User: The target is a bacterial DUF1330 domain-containing protein.

Target sequence: MAKAYVVAMLKINDAQAMGPYMTAVETTVTDHGGRYLVRGGAQHYTEGDPNPVAVVLEFPDSDSAIEWKSSGAYQEILPFRLDNSEGPLVICDGV

Starting nanobody, numbered sequentially along the chain: QVQLVESGGGSVQAGGSLRLSCAASGNSIKRYDIGWFRQAPGKEREGVAALGRRDGSTYYADSVKGRFTVSLDNAKNTVYLQMNSLKPEDTALYYCAAGAGVSRREILKPREYYYWGQGTQVTVSA

The two are predicted to dock like this:
């Protein structure tokens, strides 16, 4: 089965307001078998003027990623990110 | 956390109207994508209408387009489903649901909604 990936390019508009999200998000990811592969790492090449914060999460499969996104623990903190950042995010299959 | 309570269901003759309410407590309802779903006996739960959190966009199933309208009253922390020109096939248990960050492609599907009400019955007689 293919692993699943959360891929995002974010702009943070209010870093302090993101605090509750930043404090809790990693635990929600690991509780569903996920891990960070990229979390705001330096961007060494860009095309198309992307947002400054790159994020890649890896999950064991697409069901795990969707279960994480829909989980109570994540749903409680997600509004802090949605209200205080912008940019595209996708959950997709790996090879 | 948000808690959702539906109300406004009842019995009506075909051609009639009902307005369902989805009252939220524990958090502001406008922080969530809100979906209205229905389930008739022996059938799968289906999405009928939704209100997107980001820009207030509304979405409707083809079977209810032009007859149902979803709206928000932020002051009352309540989302409404106005149901006009009701048909016997609209008979179902109606649920409201909330989720943060529900995908546009999934907005009328139950998969990404986390918080659910207990439902209110709508019965439309011929």
């Amino acid at each position: 089965m293919a692993k699943a990936y959360v891929v995002a390019m974010l702009k943070i508009n209010d870093a302090q307001a993101m605090g509750p999200y930043m404090t809790a998000v990693e635990t929600t990811v690991t509780d569903h078998g996920g891990r960070y592969l990229v979390r705001g790492g330096a961007q060494h090449y860009t095309e198309g003027d992307p947002n400054p914060v790159a994020v890649v999460l890896e999950f064991p499969d697409s069901d795990s990623a969707i279960e994480w996104k829909s989980s109570g623990a994540y749903q409680e903190i997600l509004p802090f990110r949605l209200d205080n950042s912008e940019g595209p995010l996708v959950i997709c299959d790996g090879v | 956390q948000v808690q959702l309570v539906e109300s406004g269901g009842g019995s009506v003759q075909a051609g009639g109207s009902l307005r369902l309410s989805c009252a939220a407590s524990g958090n502001s309802i406008k922080r969530y994508d809100i979906g209205w779903f229905r389930q008739a006996p022996g059938k799968e739960r289906e999405g009928v209408a939704a209100l997107g959190r980001r820009d207030g966009s509304t979405y409707y199933a083809d079977s209810v387009k032009g007859r149902f309208t979803v709206s928000l009253d932020n002051a009352k922390n309540t989302v409404y489903l106005q149901m006009n020109s009701l048909k016997p096939e609209d008979t179902a248990l109606y649920y409201c649901a909330a989720g943060a960050g529900v995908s546009r492609r999934e907005i009328l599907k139950p998969r990404e909604y986390y918080y659910w009400g207990q439902g209110t019955q709508v019965t439309v007689s011929a």

Reply: All structures and binding effects here are computed predictions, not experimental measurements.

User: Imagine a first trial with the binder replacements R53K, G101S, Y114F and Y115K. Arg53 touches the target's Leu82 and Asp83, Gly101's backbone hydrogen-bonds to its Lys69, Tyr114 covers its Ser70, Ser71, Gly72 and Gln75, and Tyr115 also meets Gln75. How would predicted affinity compare?

Reply: Predicted affinity is lower, so the starting design remains the parent, the best so far. The variant has no reliable pose, leaving the cause open.

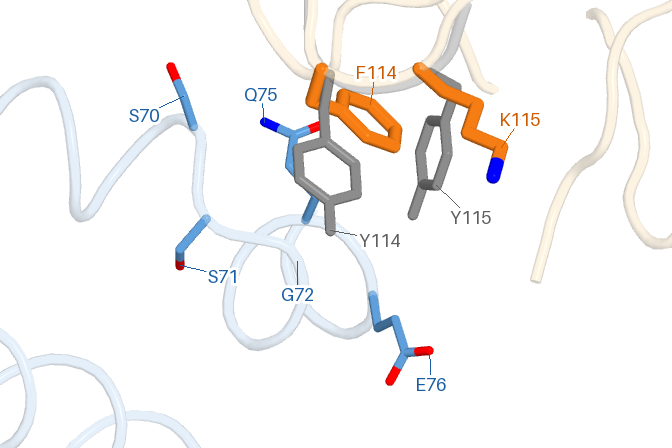
Y114F and Y115K overlaid on the parent's pose near target Ser70 to Gly72 and Gln75, with old side chains gray, new ones orange and target residues blue. Here and below, any dashes link polar atoms that lie close in one sampled model; the text follows the consensus of the predictions, so the two can differ.

User: What is the expected effect of R53Y, V102P and S103K? Arg53 forms a salt bridge with target Asp83, while Val102 and Ser103 graze target Lys69.

Reply: They are expected to diminish binding, and the parent stays. The new contacts are uncertain, though proline may restrict the binder's CDR3 loop unfavorably.

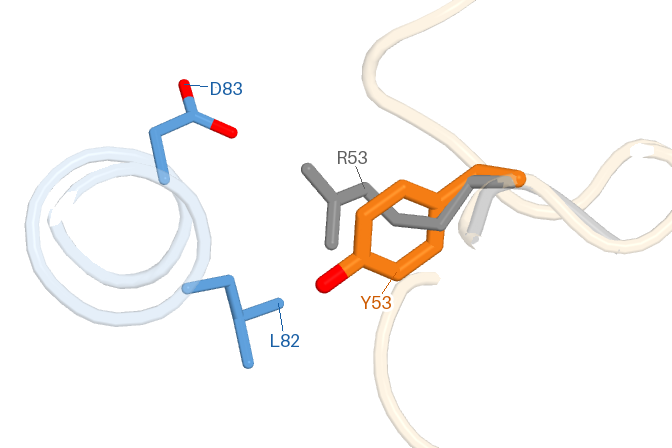
R53Y overlaid on the parent's pose, beside target Leu82 and Asp83.

User: Would R31S, V102A and Y114W be expected to weaken binding? Arg31 rests on target Pro79 and pairs with Asp83, Val102 brushes target Lys69, and Tyr114 covers the target's Ser70 to Gly72 stretch.

Reply: Yes, weaker binding is predicted, and none is kept. No dependable pose emerges, but losing the salt bridge or crowding that stretch with tryptophan could contribute.

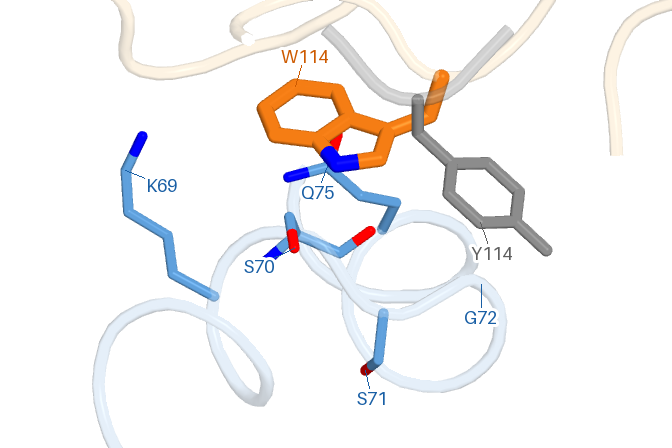
Y114W beside target Lys69 to Gly72 and Gln75.

User: Suppose R111W and Y115K replace residues lying against target Ile66 and Gln75, respectively. How would modelled affinity compare?

Reply: It is predicted to fall below that of the parent, which stays. The geometry is unresolved. Both trials containing Y115K fare worse, but neither isolates it.

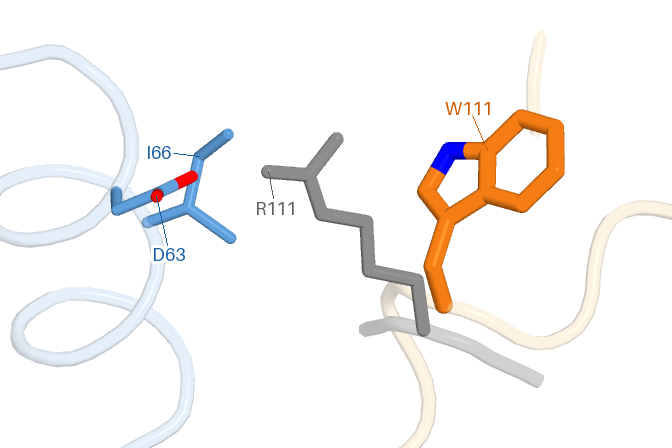
R111W beside target Asp63 and Ile66.

User: What should A100I, V102N, S103A and Y115W do? Ala100 hydrogen-bonds through its backbone to target Gln75 and touches Leu78 and Pro79. Binder Val102 and Ser103 skim target Lys69, and Tyr115 meets target Gln75.

Reply: They are expected to reduce binding and are dropped. Isoleucine branches close to the backbone and might fit poorly against the target helix, though there is no trustworthy pose to confirm this.

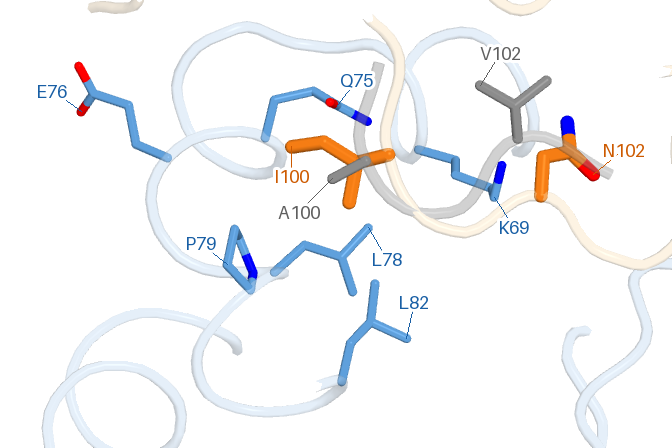
A100I and V102N overlaid on the parent's pose, near target Lys69, Gln75, Leu78 and Pro79.

User: Would a D55T and V102I variant be predicted to bind less well? Asp55 has no lasting target contact, and Val102 only grazes target Lys69.

Reply: Yes, weaker binding is expected, so the parent stands. The variant cannot be placed reliably, and those sparse original contacts do not explain the loss.

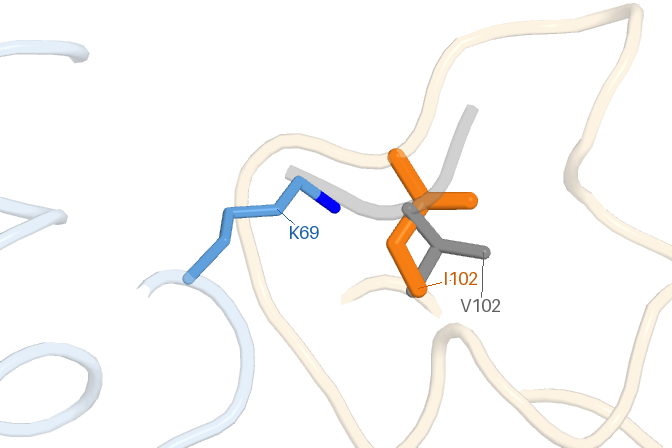
V102I beside target Lys69.

User: Imagine R31L, G99N, G101Y and Y114I. On the target, Arg31 pairs with Asp83, Gly99 brushes Gln75, Gly101 bonds to Lys69, and Tyr114 covers Ser70 to Gly72. Where would computed affinity land?

Reply: Below the parent's, by prediction, so none carries forward. The binding mode is unclear, but tyrosine may not fit where glycine brings the binder's backbone up to target Lys69.

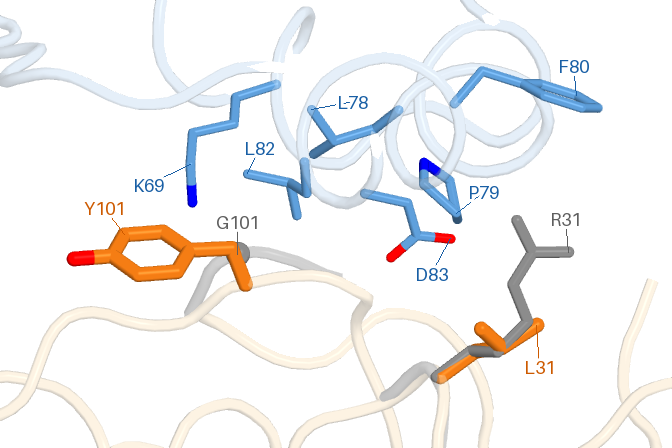
G101Y and R31L overlaid on the parent's pose, near target Lys69, Leu78, Pro79 and Asp83.

User: What is expected from R31H, V102I, R105W and E112Q? Arg31 and Glu112 form salt bridges with target Asp83 and Lys69, respectively. Val102 skims that lysine, and Arg105 has no stable partner on the target.

Reply: Diminished binding is expected, leaving the parent in place. No convincing pose is available. Histidine, being mostly neutral, may substitute poorly for arginine opposite an aspartate.

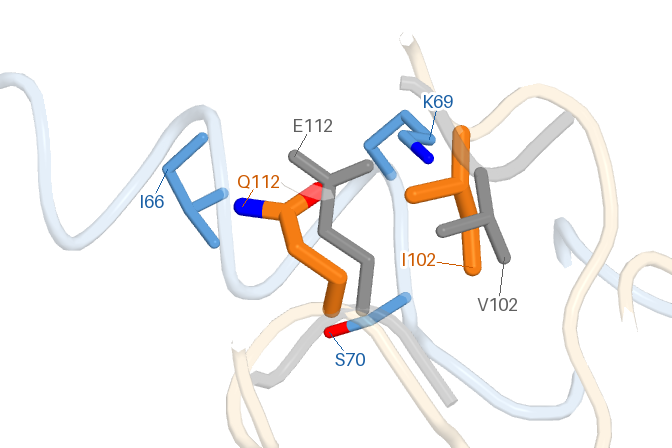
E112Q and V102I near target Ile66, Lys69 and Ser70.

User: Are R53S, G99A and Y114H predicted to weaken binding? On the target, Arg53 meets Leu82 and Asp83, Gly99 brushes Gln75, and Tyr114 covers Ser70 to Gly72 and Gln75.

Reply: No, comparable binding is expected, and the parent is retained. His114 covers the same patch and adds hydrogen bonds to the backbone of target Ser70 and Gly72. Ser53 loses the arginine's contacts, while Ala99 still only brushes the target. Gain and loss may cancel.

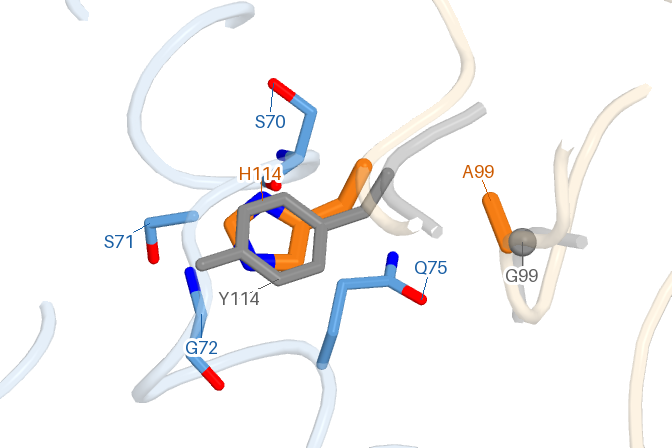
Y114H and G99A near target Ser70 to Gly72 and Gln75.

User: Picture the parent with R53G and E112F, replacing the salt-bridge partners of target Asp83 and Lys69. How would modelled affinity compare?

Reply: Predicted affinity is higher, and this becomes the parent. Phe112 lies against target Ile66 and Lys69, suggesting that this patch suits a hydrophobic side chain. Gly53 makes no lasting contact, but binder Arg54 takes over target Leu82 and the Asp83 salt bridge, perhaps helped by glycine's flexibility. Binder Ala100 gains a backbone hydrogen bond to target Lys69, while binder Arg111 leaves Ile66.

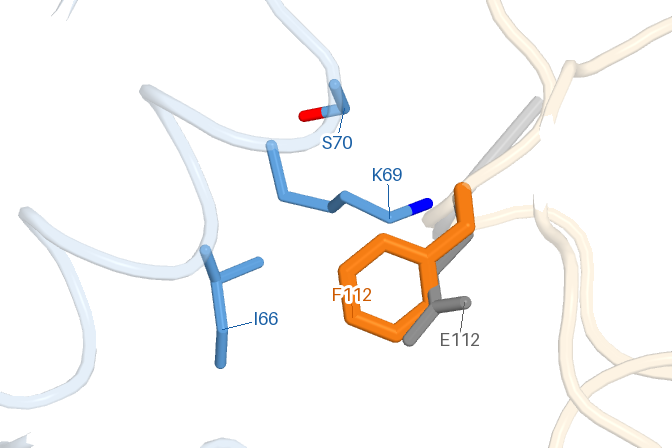
E112F beside target Ile66, Lys69 and Ser70.

User: What is the expected effect of R54K and Y114N? Arg54 now holds target Leu82 and Asp83, and Tyr114 touches target Ser71, Gly72 and Gln75.

Reply: Binding is expected to drop sharply, so neither is kept. The pose is uncertain. Lysine keeps the charge but may miss arginine's reach and hydrogen-bonding geometry, and asparagine lacks a ring to lay against the target.

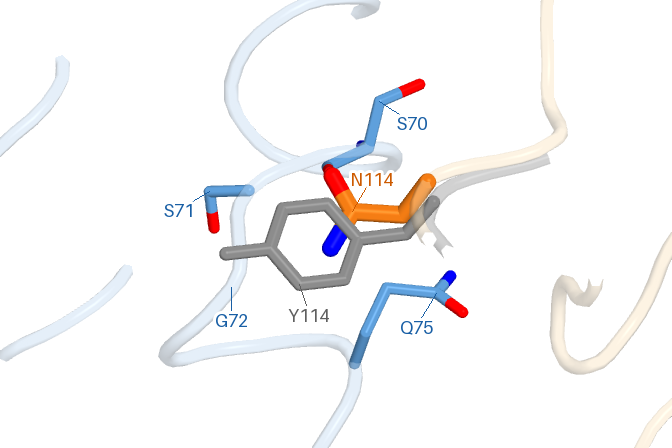
Y114N beside target Ser70 to Gly72 and Gln75.

User: Would a variant with R54Q and Y114L, at those same contacts, be expected to bind less well than the parent?

Reply: Yes, far weaker binding is predicted, and the parent stays. Again no pose is dependable. Together these trials suggest that the binder's Arg54, its ring at 114, or both matter here.

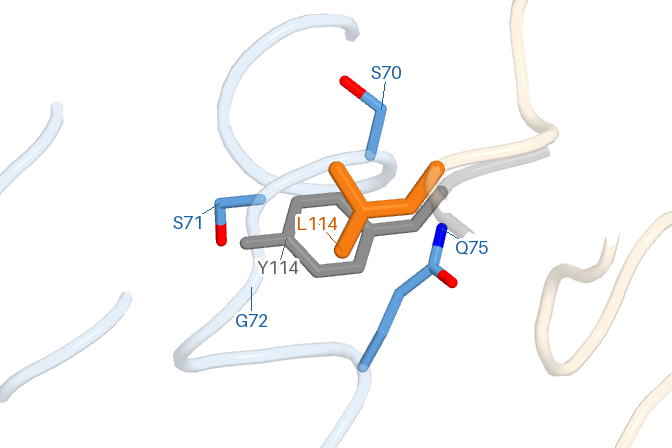
Y114L beside target Ser70 to Gly72 and Gln75.

User: Consider R31Y, G101E and F112H. On the target, Arg31 meets Pro79 and Asp83, Gly101 bonds to Lys69, and Phe112 touches Ile66 and Lys69. How would computed affinity compare?

Reply: It is predicted to be much lower, so all are discarded. The contacts cannot be assigned, but losing a salt bridge, a flexible glycine or a hydrophobic partner for target Ile66 could each contribute.

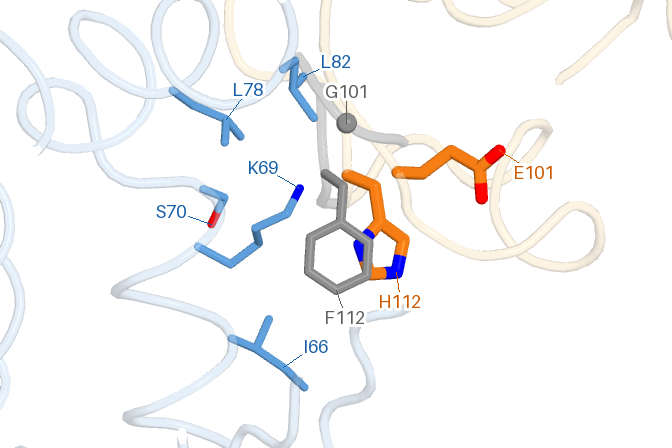
F112H and G101E overlaid on the parent's pose, near target Ile66, Lys69, Leu78 and Leu82.

User: What should Y32M, G99S and Y114F do? On the target, Tyr32 rests against Pro79, Gly99 grazes Gln75, and Tyr114 touches Ser71, Gly72 and Gln75.

Reply: They are expected to diminish binding, and the parent stands. Met32 loses target Pro79, Ser99 still grazes Gln75, and Phe114 trades Gln75 for target Ser70. Binder Ala100 also leaves target Leu78 and Pro79. Uncovering that hydrophobic patch may outweigh binder Gln1 hydrogen-bonding to target Glu76 and binder Arg111 returning to Ile66.

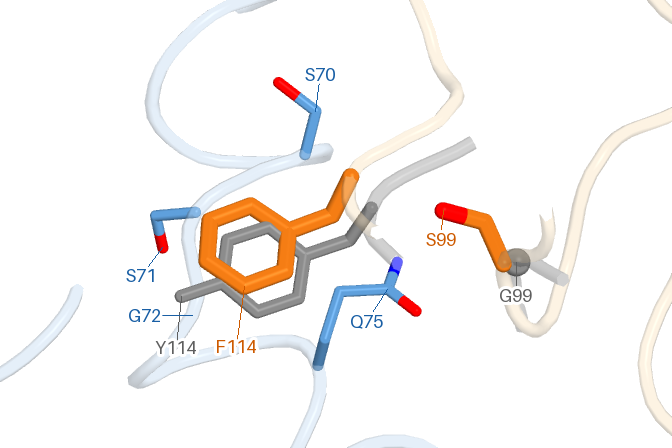
Y114F and G99S near target Ser70 to Gly72 and Gln75.

User: Would G99S with F112L be expected to weaken binding? Gly99 skims target Gln75, and Phe112 lies against target Ile66 and Lys69.

Reply: No, better binding is predicted, making this the parent. Leu112 keeps only Ile66, and Ser99 remains marginal. Binder Arg111 gains Ile66 and a salt bridge to target Asp63, while binder Ala100 loses its bond to Lys69. The smaller leucine may leave room for the arginine, though the serine's share is not isolated.

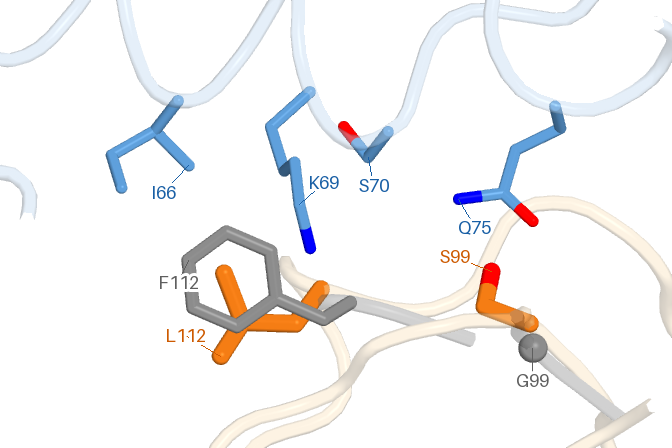
F112L and G99S near target Ile66, Lys69, Ser70 and Gln75.

User: Imagine A100Y, Y114H and Y115W. On the target, Ala100 bonds to Gln75 and touches Leu78, Tyr114 covers Ser70 to Gly72, and Tyr115 meets Gln75. How would modelled affinity compare?

Reply: Higher affinity is predicted, and all three carry forward. Tyr100 keeps the backbone bond and spreads over target Gln75, Leu78 and Pro79. His114 again hydrogen-bonds to the backbone of target Ser70 and Gly72, and Trp115 rests on Gln75. Fuller coverage of the helix and added polar contacts probably help, but no replacement can take sole credit.

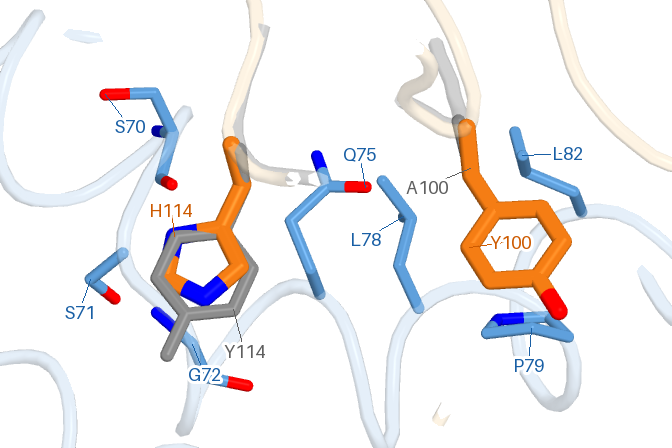
A100Y and Y114H near target Ser70 to Gly72, Gln75, Leu78 and Pro79.

User: What is expected from I34V, G53S, K109R and P110A? None of the old residues holds a steady target contact.

Reply: They are expected to enhance binding and join the parent. Arg109 just reaches target Ile66, and the others make no lasting contact. That hardly explains the gain, which might come from altered loop shape.

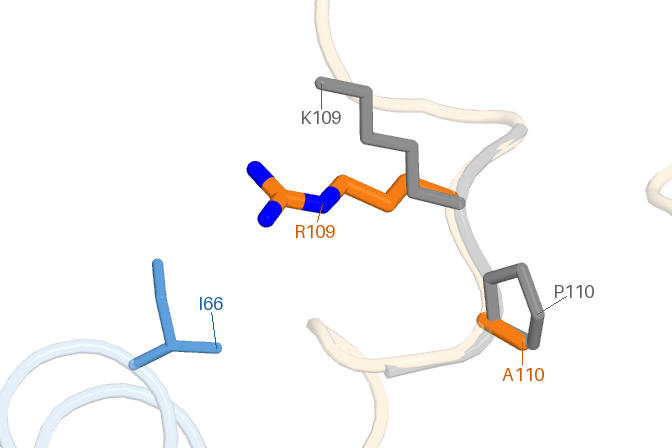
K109R and P110A near target Ile66.

User: Are Y100W and L112I expected to weaken binding? Tyr100 covers target Gln75, Leu78 and Pro79, and Leu112 touches target Ile66.

Reply: Yes, far weaker binding is predicted, so the parent stays. Trp100 retains the contacts and adds a hydrogen bond to target Gln75's backbone, Ile112 adds target Lys69, and binder Arg109 settles against Ile66. These contacts do not account for the loss, though strain from the larger ring or altered branching is possible.

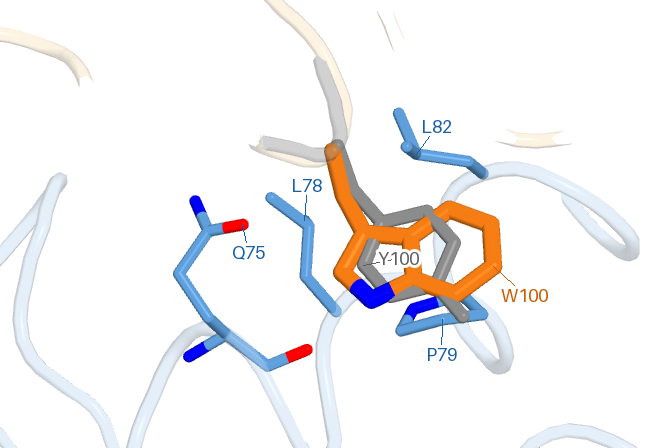
Y100W beside target Gln75, Leu78, Pro79 and Leu82.

User: Which design is best overall, and what does this target want?

Reply: The best is the current parent, with a confidently modelled interface and far better predicted binding than the start. It carries I34V, R53S, G99S, A100Y, K109R, P110A, E112L, Y114H and Y115W.

Final sequence: QVQLVESGGGSVQAGGSLRLSCAASGNSIKRYDVGWFRQAPGKEREGVAALGSRDGSTYYADSVKGRFTVSLDNAKNTVYLQMNSLKPEDTALYYCAASYGVSRREILRARLYHWWGQGTQVTVSA

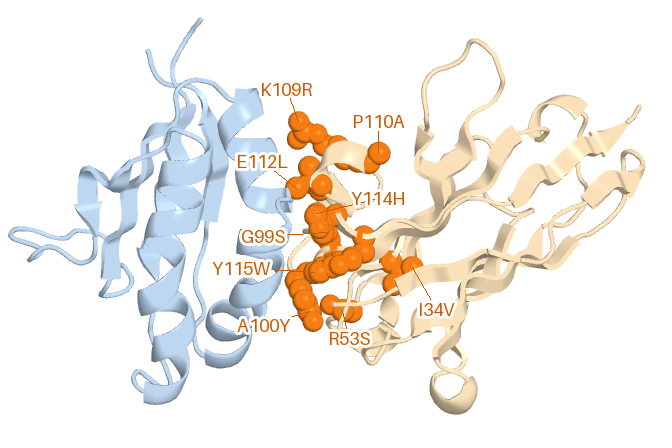
The whole final complex, with the target pale blue, the binder pale orange and side chains that differ from the start as orange spheres.

The predictions favor an interface carried by CDR3. Binder Tyr100 lays a ring over target Gln75, Leu78 and Pro79, and Gly101 offers its backbone to target Lys69. Positively charged Arg111 pairs with target Asp63, bonds through its backbone to target Ser70, and joins hydrophobic Leu112 against target Ile66. His114 supplies a compact, hydrogen-bonding ring for the target's backbone at Ser70 and Gly72, while aromatic Trp115 covers target Gln75.

The predictions disfavor variants that replace Gly101, remove the ring at 114, put lysine at 115, or combine Trp100 with Ile112. Variants replacing binder Arg31 or Arg54 also fare worse, although neither is among the final design's main contacts. Because every trial combines replacements, each preference for a single position remains an inference.